Tuning a Minibinder Against a Sulfitobacter Hpt Domain

The target is an Hpt domain-containing protein from an unclassified Sulfitobacter, and the sequence shown may be just one domain of it. The site is a helical surface where a nonpolar patch lies among polar and acidic side chains.

Target sequence: MIDWEQISVLKEAVGPSAFEEIIVVFFLEVEEAKSKLRDSRATKTIRDTLHFVKGSALSLGFIEFSEHCLRAEKELALGESMQPVIEDLFTIYEKSKLQFLTSCGSKSRAIAQTAPKFHHS

The 66-residue starting binder, the first baseline: QRKRRPSYLWLLIYAHLKEQEKENPEKGEEVKKQIELLEEEIKEYYGDDADDFLEEASEFYKEYFN

All structures and outcomes here are computed predictions, and none comes from an assay. Each trial mutates the baseline, meaning the best binder so far.

Q: What does E30I do in the binder's second helix?

A: The mutant is expected to be a stronger binder and becomes the baseline. Glutamate only grazes target V9, whereas isoleucine rests against target E12 and A13. A nonpolar side chain probably covers this surface better and removes a negative charge near E12.

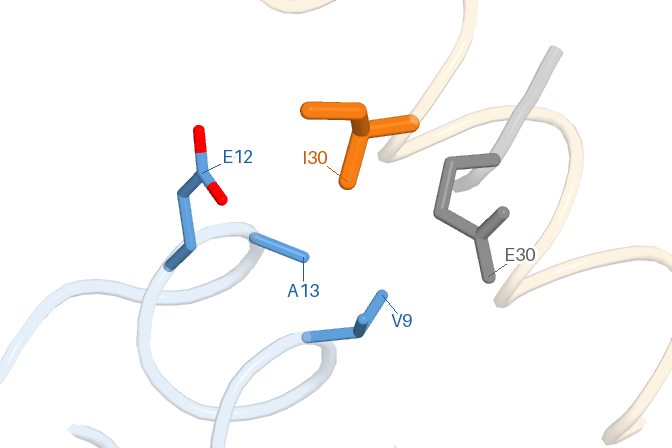
E30I beside V9, E12 and A13, with the old side chain gray, the new one orange and target residues blue. Here and below, any dashes link polar atoms that lie close in one sampled model; the text follows the consensus of the predictions, so the two can differ.

Q: How does R5Q/L37M fare, in the opening loop and second helix?

A: Predicted binding is about the same, so the baseline stands. R5 forms a salt bridge with target E32 but sits near the like charge of K36, and glutamine trades both for contact with target F52. Residue 37 just brushes target Q6 either way, while binder I30 loses target E12. Gains and losses may cancel.

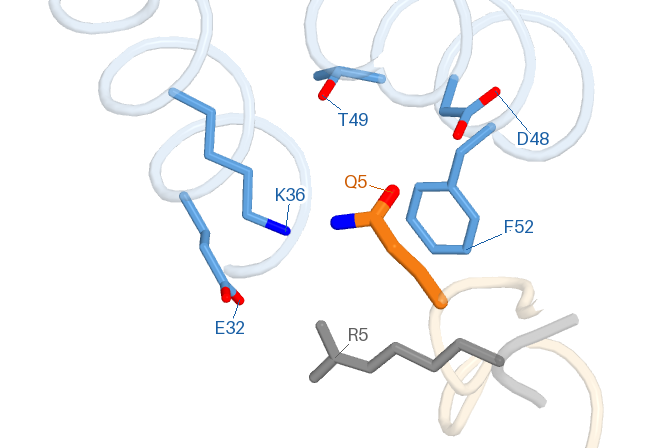
R5Q with target E32, K36, D48, T49 and F52.

Q: What follows from E41H in the second helix?

A: No real change in binding is expected, and the mutation is set aside. Histidine lies against target L58 and S59, which glutamate hardly reaches, but the closer fit brings no clear benefit in this design.

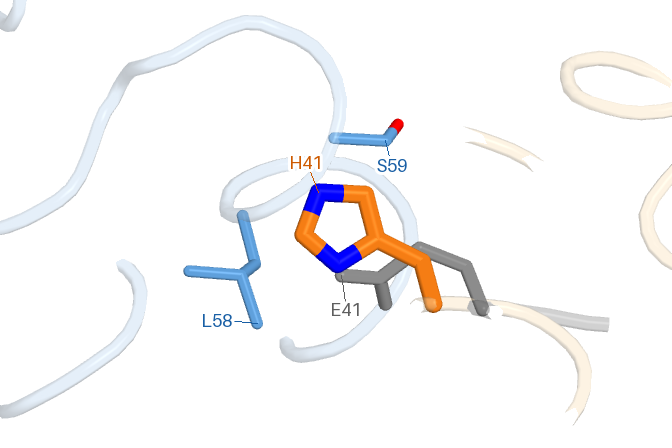
E41H with target L58 and S59.

Q: What happens with L17N/L37S, in the first and second helices?

A: This is expected to be a far weaker binder and is discarded. L17 normally meets target V14, and L37 skims target Q6. The mutant cannot be placed reliably on the target, so its contacts are unknown. Making both leucines polar may cost nonpolar contact or loosen the binder's own fold.

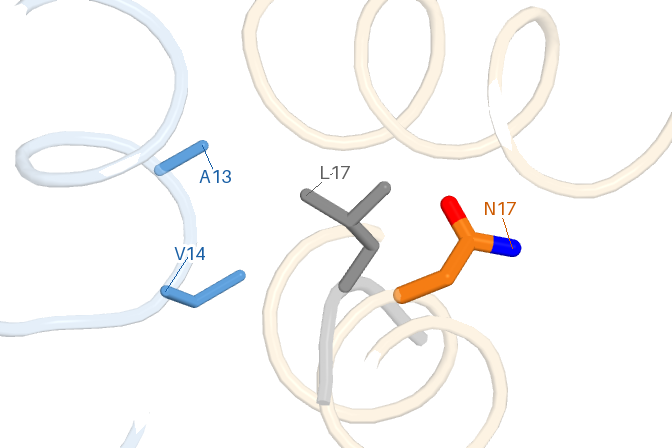
L17N with target A13 and V14.

Q: How does K27R/E41G compare, with both in the second helix?

A: The prediction is a weaker binder, so neither mutation stays. Arginine keeps lysine's hydrogen bond to the backbone of target E12 and adds packing there. Glycine gives up the faint contact with target L58 and S59. It also tends to destabilize helices, a plausible cause that the pair cannot isolate.

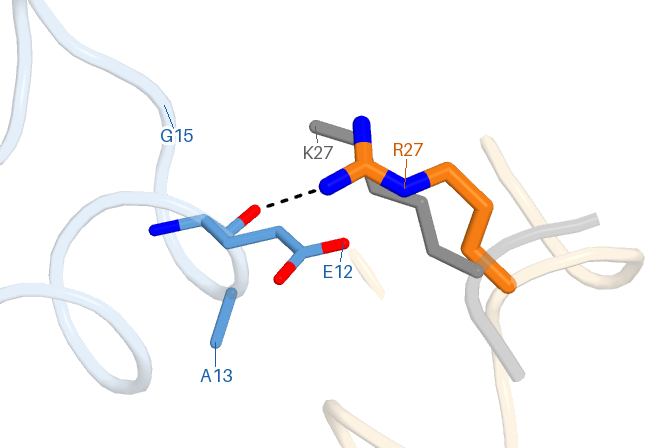
K27R with target E12, A13 and G15.

Q: What about R5P/I13M, in the opening loop and first helix?

A: A stronger binder is expected, and both mutations enter the baseline. Proline gives up arginine's attraction to target E32 and repulsion from K36, making no lasting contact. Methionine, like isoleucine, meets target I22.

Binder W10 gains target F52 and moves its hydrogen bond from target S59 to S56. Binder E44 gains a backbone-mediated hydrogen bond with target H51, while binder L9 loses target S56 and L60. A stiffer loop or a more adaptable side chain at 13 could help, but their effects are not separated.

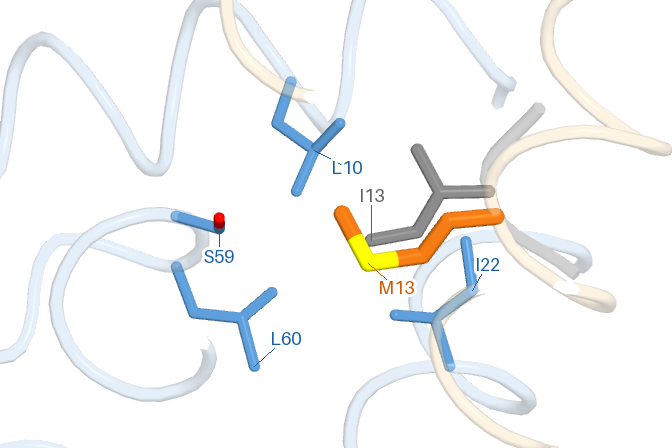
I13M with target L10, I22, S59 and L60.

Q: What is the effect of L12H in the first helix?

A: Histidine is expected to make a weaker binder, so leucine stays. L12 spans target E21, I22 and V25, but histidine reaches only V25. Binder Y8 and L9 also lose target V25, although L9 regains S56 and L60. The polar ring seems poorly suited to this largely nonpolar spot.

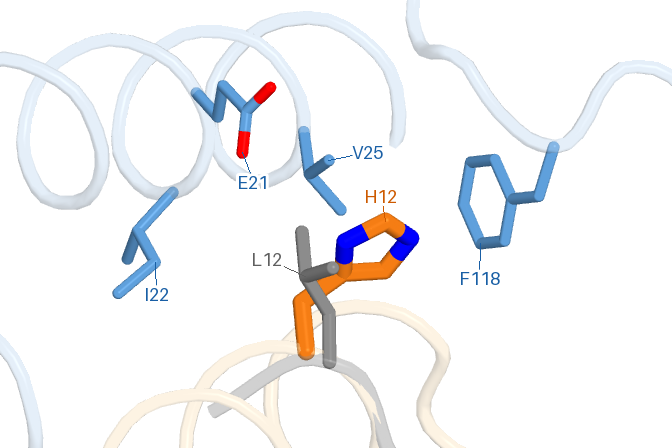
L12H with target E21, I22, V25 and F118.

Q: How does the first helix respond to L12F/L17I?

A: The pair is expected to give a much weaker binder and is dropped. Phenylalanine still meets target E21, I22 and V25, isoleucine still meets target V14, and binder Q34 gains target A13. These contacts do not explain the loss. The bulkier ring or the branching next to isoleucine's backbone may fit badly.

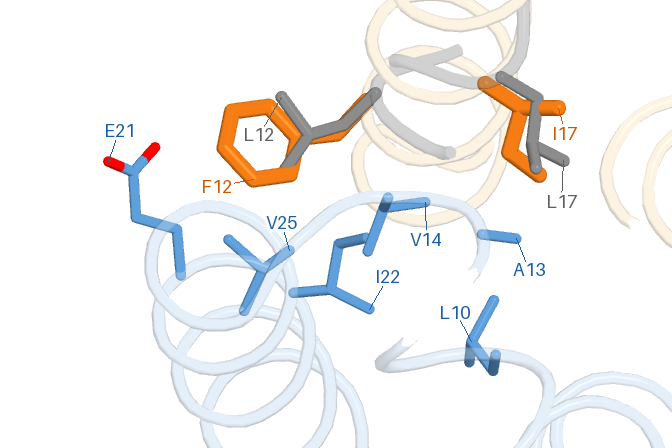
L12F and L17I with target L10, A13, V14, E21, I22 and V25.

Q: What comes of S7P/L12P, in the opening loop and first helix?

A: Again a far weaker binder is expected, and the baseline holds. S7 rests against target F52, whereas P7 only grazes E29, F52 and S56. P12 keeps target V25 but loses E21 and I22, and binder Y8 shifts from target V25 to E29. Proline lacks a backbone amide hydrogen, so at 12 it probably distorts the helix as well.

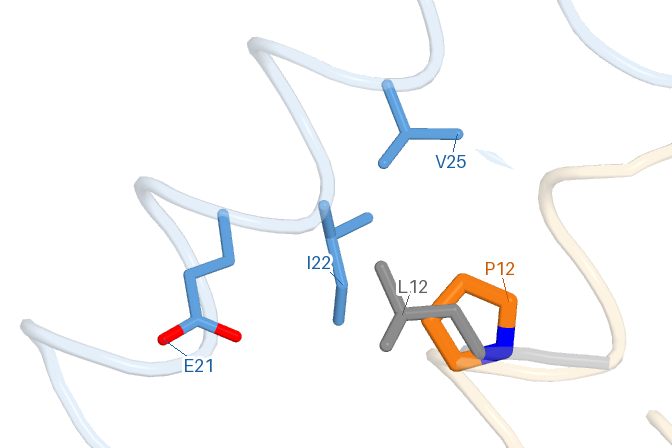
L12P with target E21, I22 and V25.

Q: Where does L9H/E41R lead, in the first and second helices?

A: It leads to a weaker predicted binder and is not kept. L9 sits against target I22, V25 and F26. Histidine loses I22 but reaches S56 and L60, adding a hydrogen bond to target E29 alongside the existing backbone one. Residue 41 moves from target G55 to L58 and S59. Burying a polar ring may cost more than the new bond returns, though arginine could also contribute.

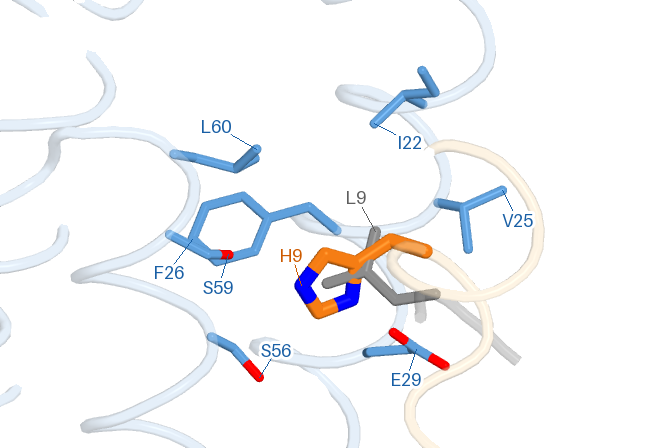
L9H with target I22, V25, F26, E29, S56, S59 and L60.

Q: What does M13V/Y45F do, in the first and second helices?

A: The mutant is expected to be a weaker binder, so both are reverted. Valine still touches target I22, and phenylalanine keeps tyrosine's contacts with target H51 and F52, but binder E44 loses its hydrogen bond with H51. Valine may fill less space, or the tyrosine hydroxyl may matter.

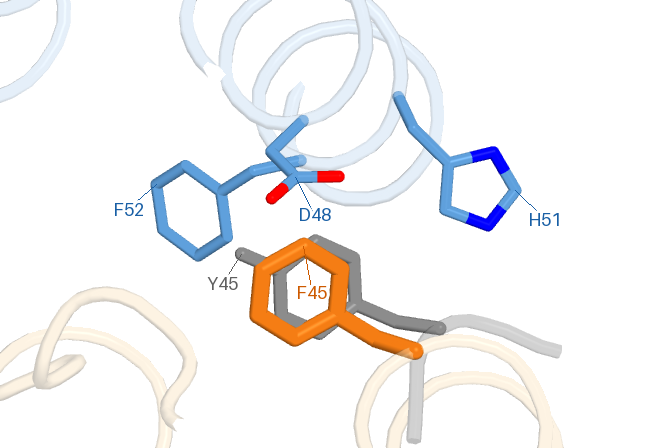
Y45F with target D48, H51 and F52.

Q: How does Y64K fare in the third helix?

A: Expected binding hardly moves, and tyrosine stays. Its hydrogen bond to target E21 becomes a salt bridge, suggesting that either kind of partner suits this carboxylate.

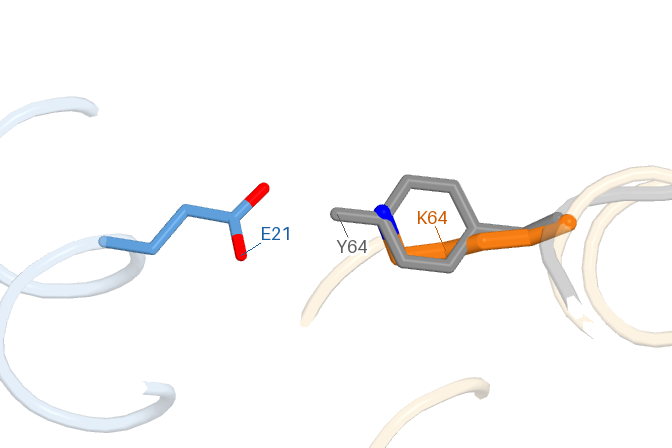
Y64K with target E21.

Q: What happens with M13I/H16F in the first helix?

A: A weaker binder is expected, leaving the baseline unchanged. Residue 13 still meets target I22. Phenylalanine retains histidine's contacts with target V14, A18 and I22 and touches E21, but cannot hydrogen-bond to it. Binder W10 swaps target F52 and S56 for S59, and binder E44 loses its bond with target H51. Either the missing donor at 16 or the return to isoleucine could be responsible.

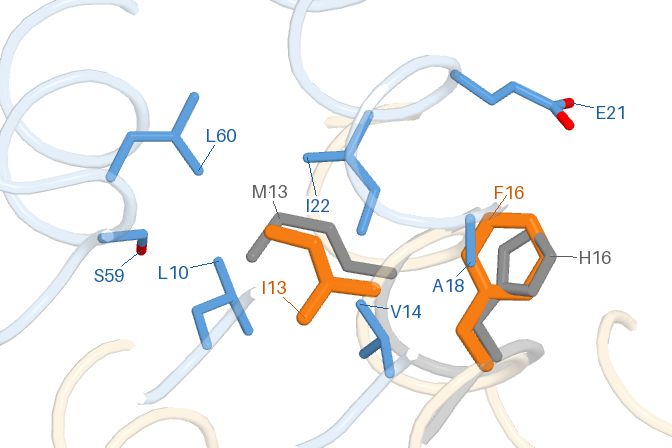
H16F and M13I with target L10, V14, A18, E21, I22, S59 and L60.

Q: What is the effect of P6I in the opening loop?

A: The mutant is expected to bind about as well as the baseline and is not adopted. Neither side chain stays in touch with the target. Binder W10 and E44 shift as in the previous trial, while binder L9 gains target S56 and M13 gains target L60, apparently an even exchange.

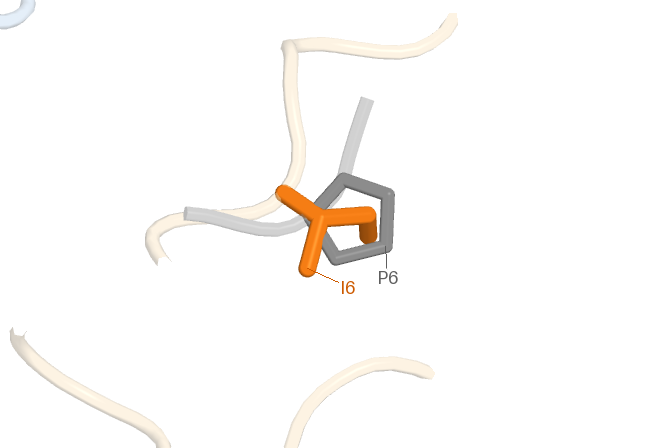
P6I, with no target residue close enough to be drawn.

Q: How does Q20R/Q34K compare, in the first and second helices?

A: This is expected to be a much weaker binder and is rejected. Arginine keeps target V14, adding a hydrogen bond to its backbone and contact with A13. Lysine keeps target V9 but loses glutamine's hydrogen bond to Q6 and contact with L10. Binder K27 and I30 also lose their hold on target E12 and A13. The new positive charges may unseat this part of the second helix.

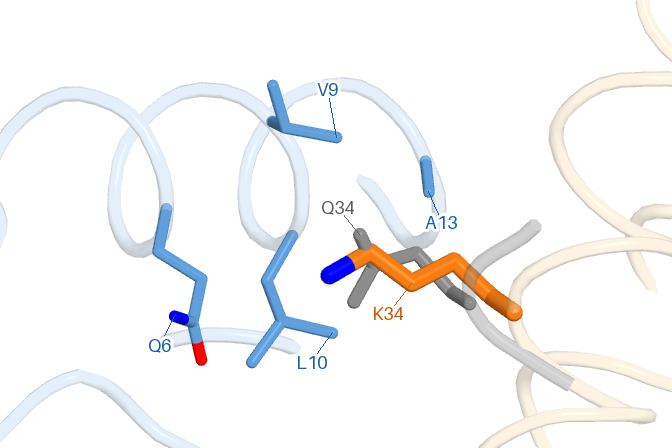
Q34K with target Q6, V9, L10 and A13.

Q: What does P6I/E41H give, in the opening loop and second helix?

A: Together they are expected to make a stronger binder, which becomes the baseline. I6 remains clear of the target, while residue 41 trades target G55 for L58 and S59. Binder P5 gains target F52 and L9 gains target S56 and L60, as W10 lets go of F52 and S56 and E44 loses its bond with target H51. Each mutation alone made little difference, but E41H was tried on an earlier baseline, so its value may depend on I6 or on the intervening R5P/I13M.

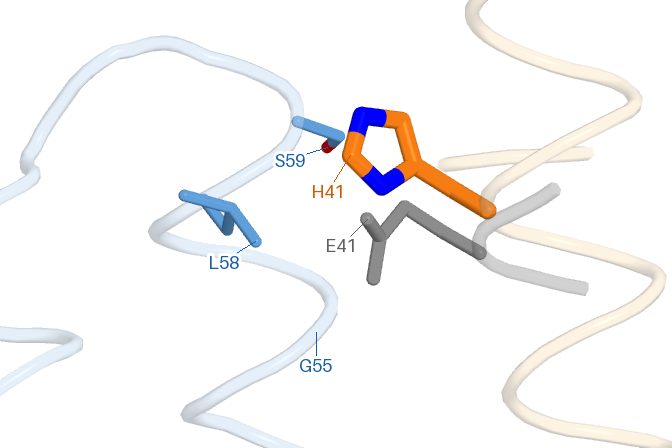
E41H with target G55, L58 and S59.

The best design overall carries R5P/P6I/I13M/E30I/E41H. It is expected to be a far stronger binder than the start, with a confidently modelled interface.

Final sequence: QRKRPISYLWLLMYAHLKEQEKENPEKGEIVKKQIELLEEHIKEYYGDDADDFLEEASEFYKEYFN

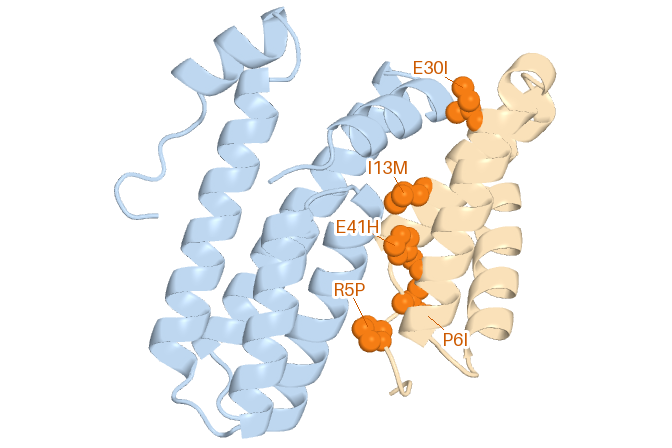
The final complex, with the target pale blue, the binder pale orange and side chains that differ from the start as orange spheres.

The predictions favor a nonpolar face on the binder's first helix: L9, L12 and M13 over the patch formed by target I22, V25, F26 and L60, and L17 against target V14. The evidence is clearest for leucine at 12, since most other positions were changed in pairs. On the second helix, they favor nonpolar I30 against target E12 and A13 and, in the final context, H41 against target L58 and S59.

Around this core, the favored design uses binder W10 at target G55 and S59, and Y45 at target H51 and F52. It offers hydrogen-bond donors from binder H16 and Y64 to target E21, with lysine also acceptable at 64, and from binder K27 to the backbone of target E12. Neutral binder Q34 pairs with target Q6. The predictions argue against polar replacements for the interface leucines, glycine or proline within the helices, and positive charges at 20 and 34 together.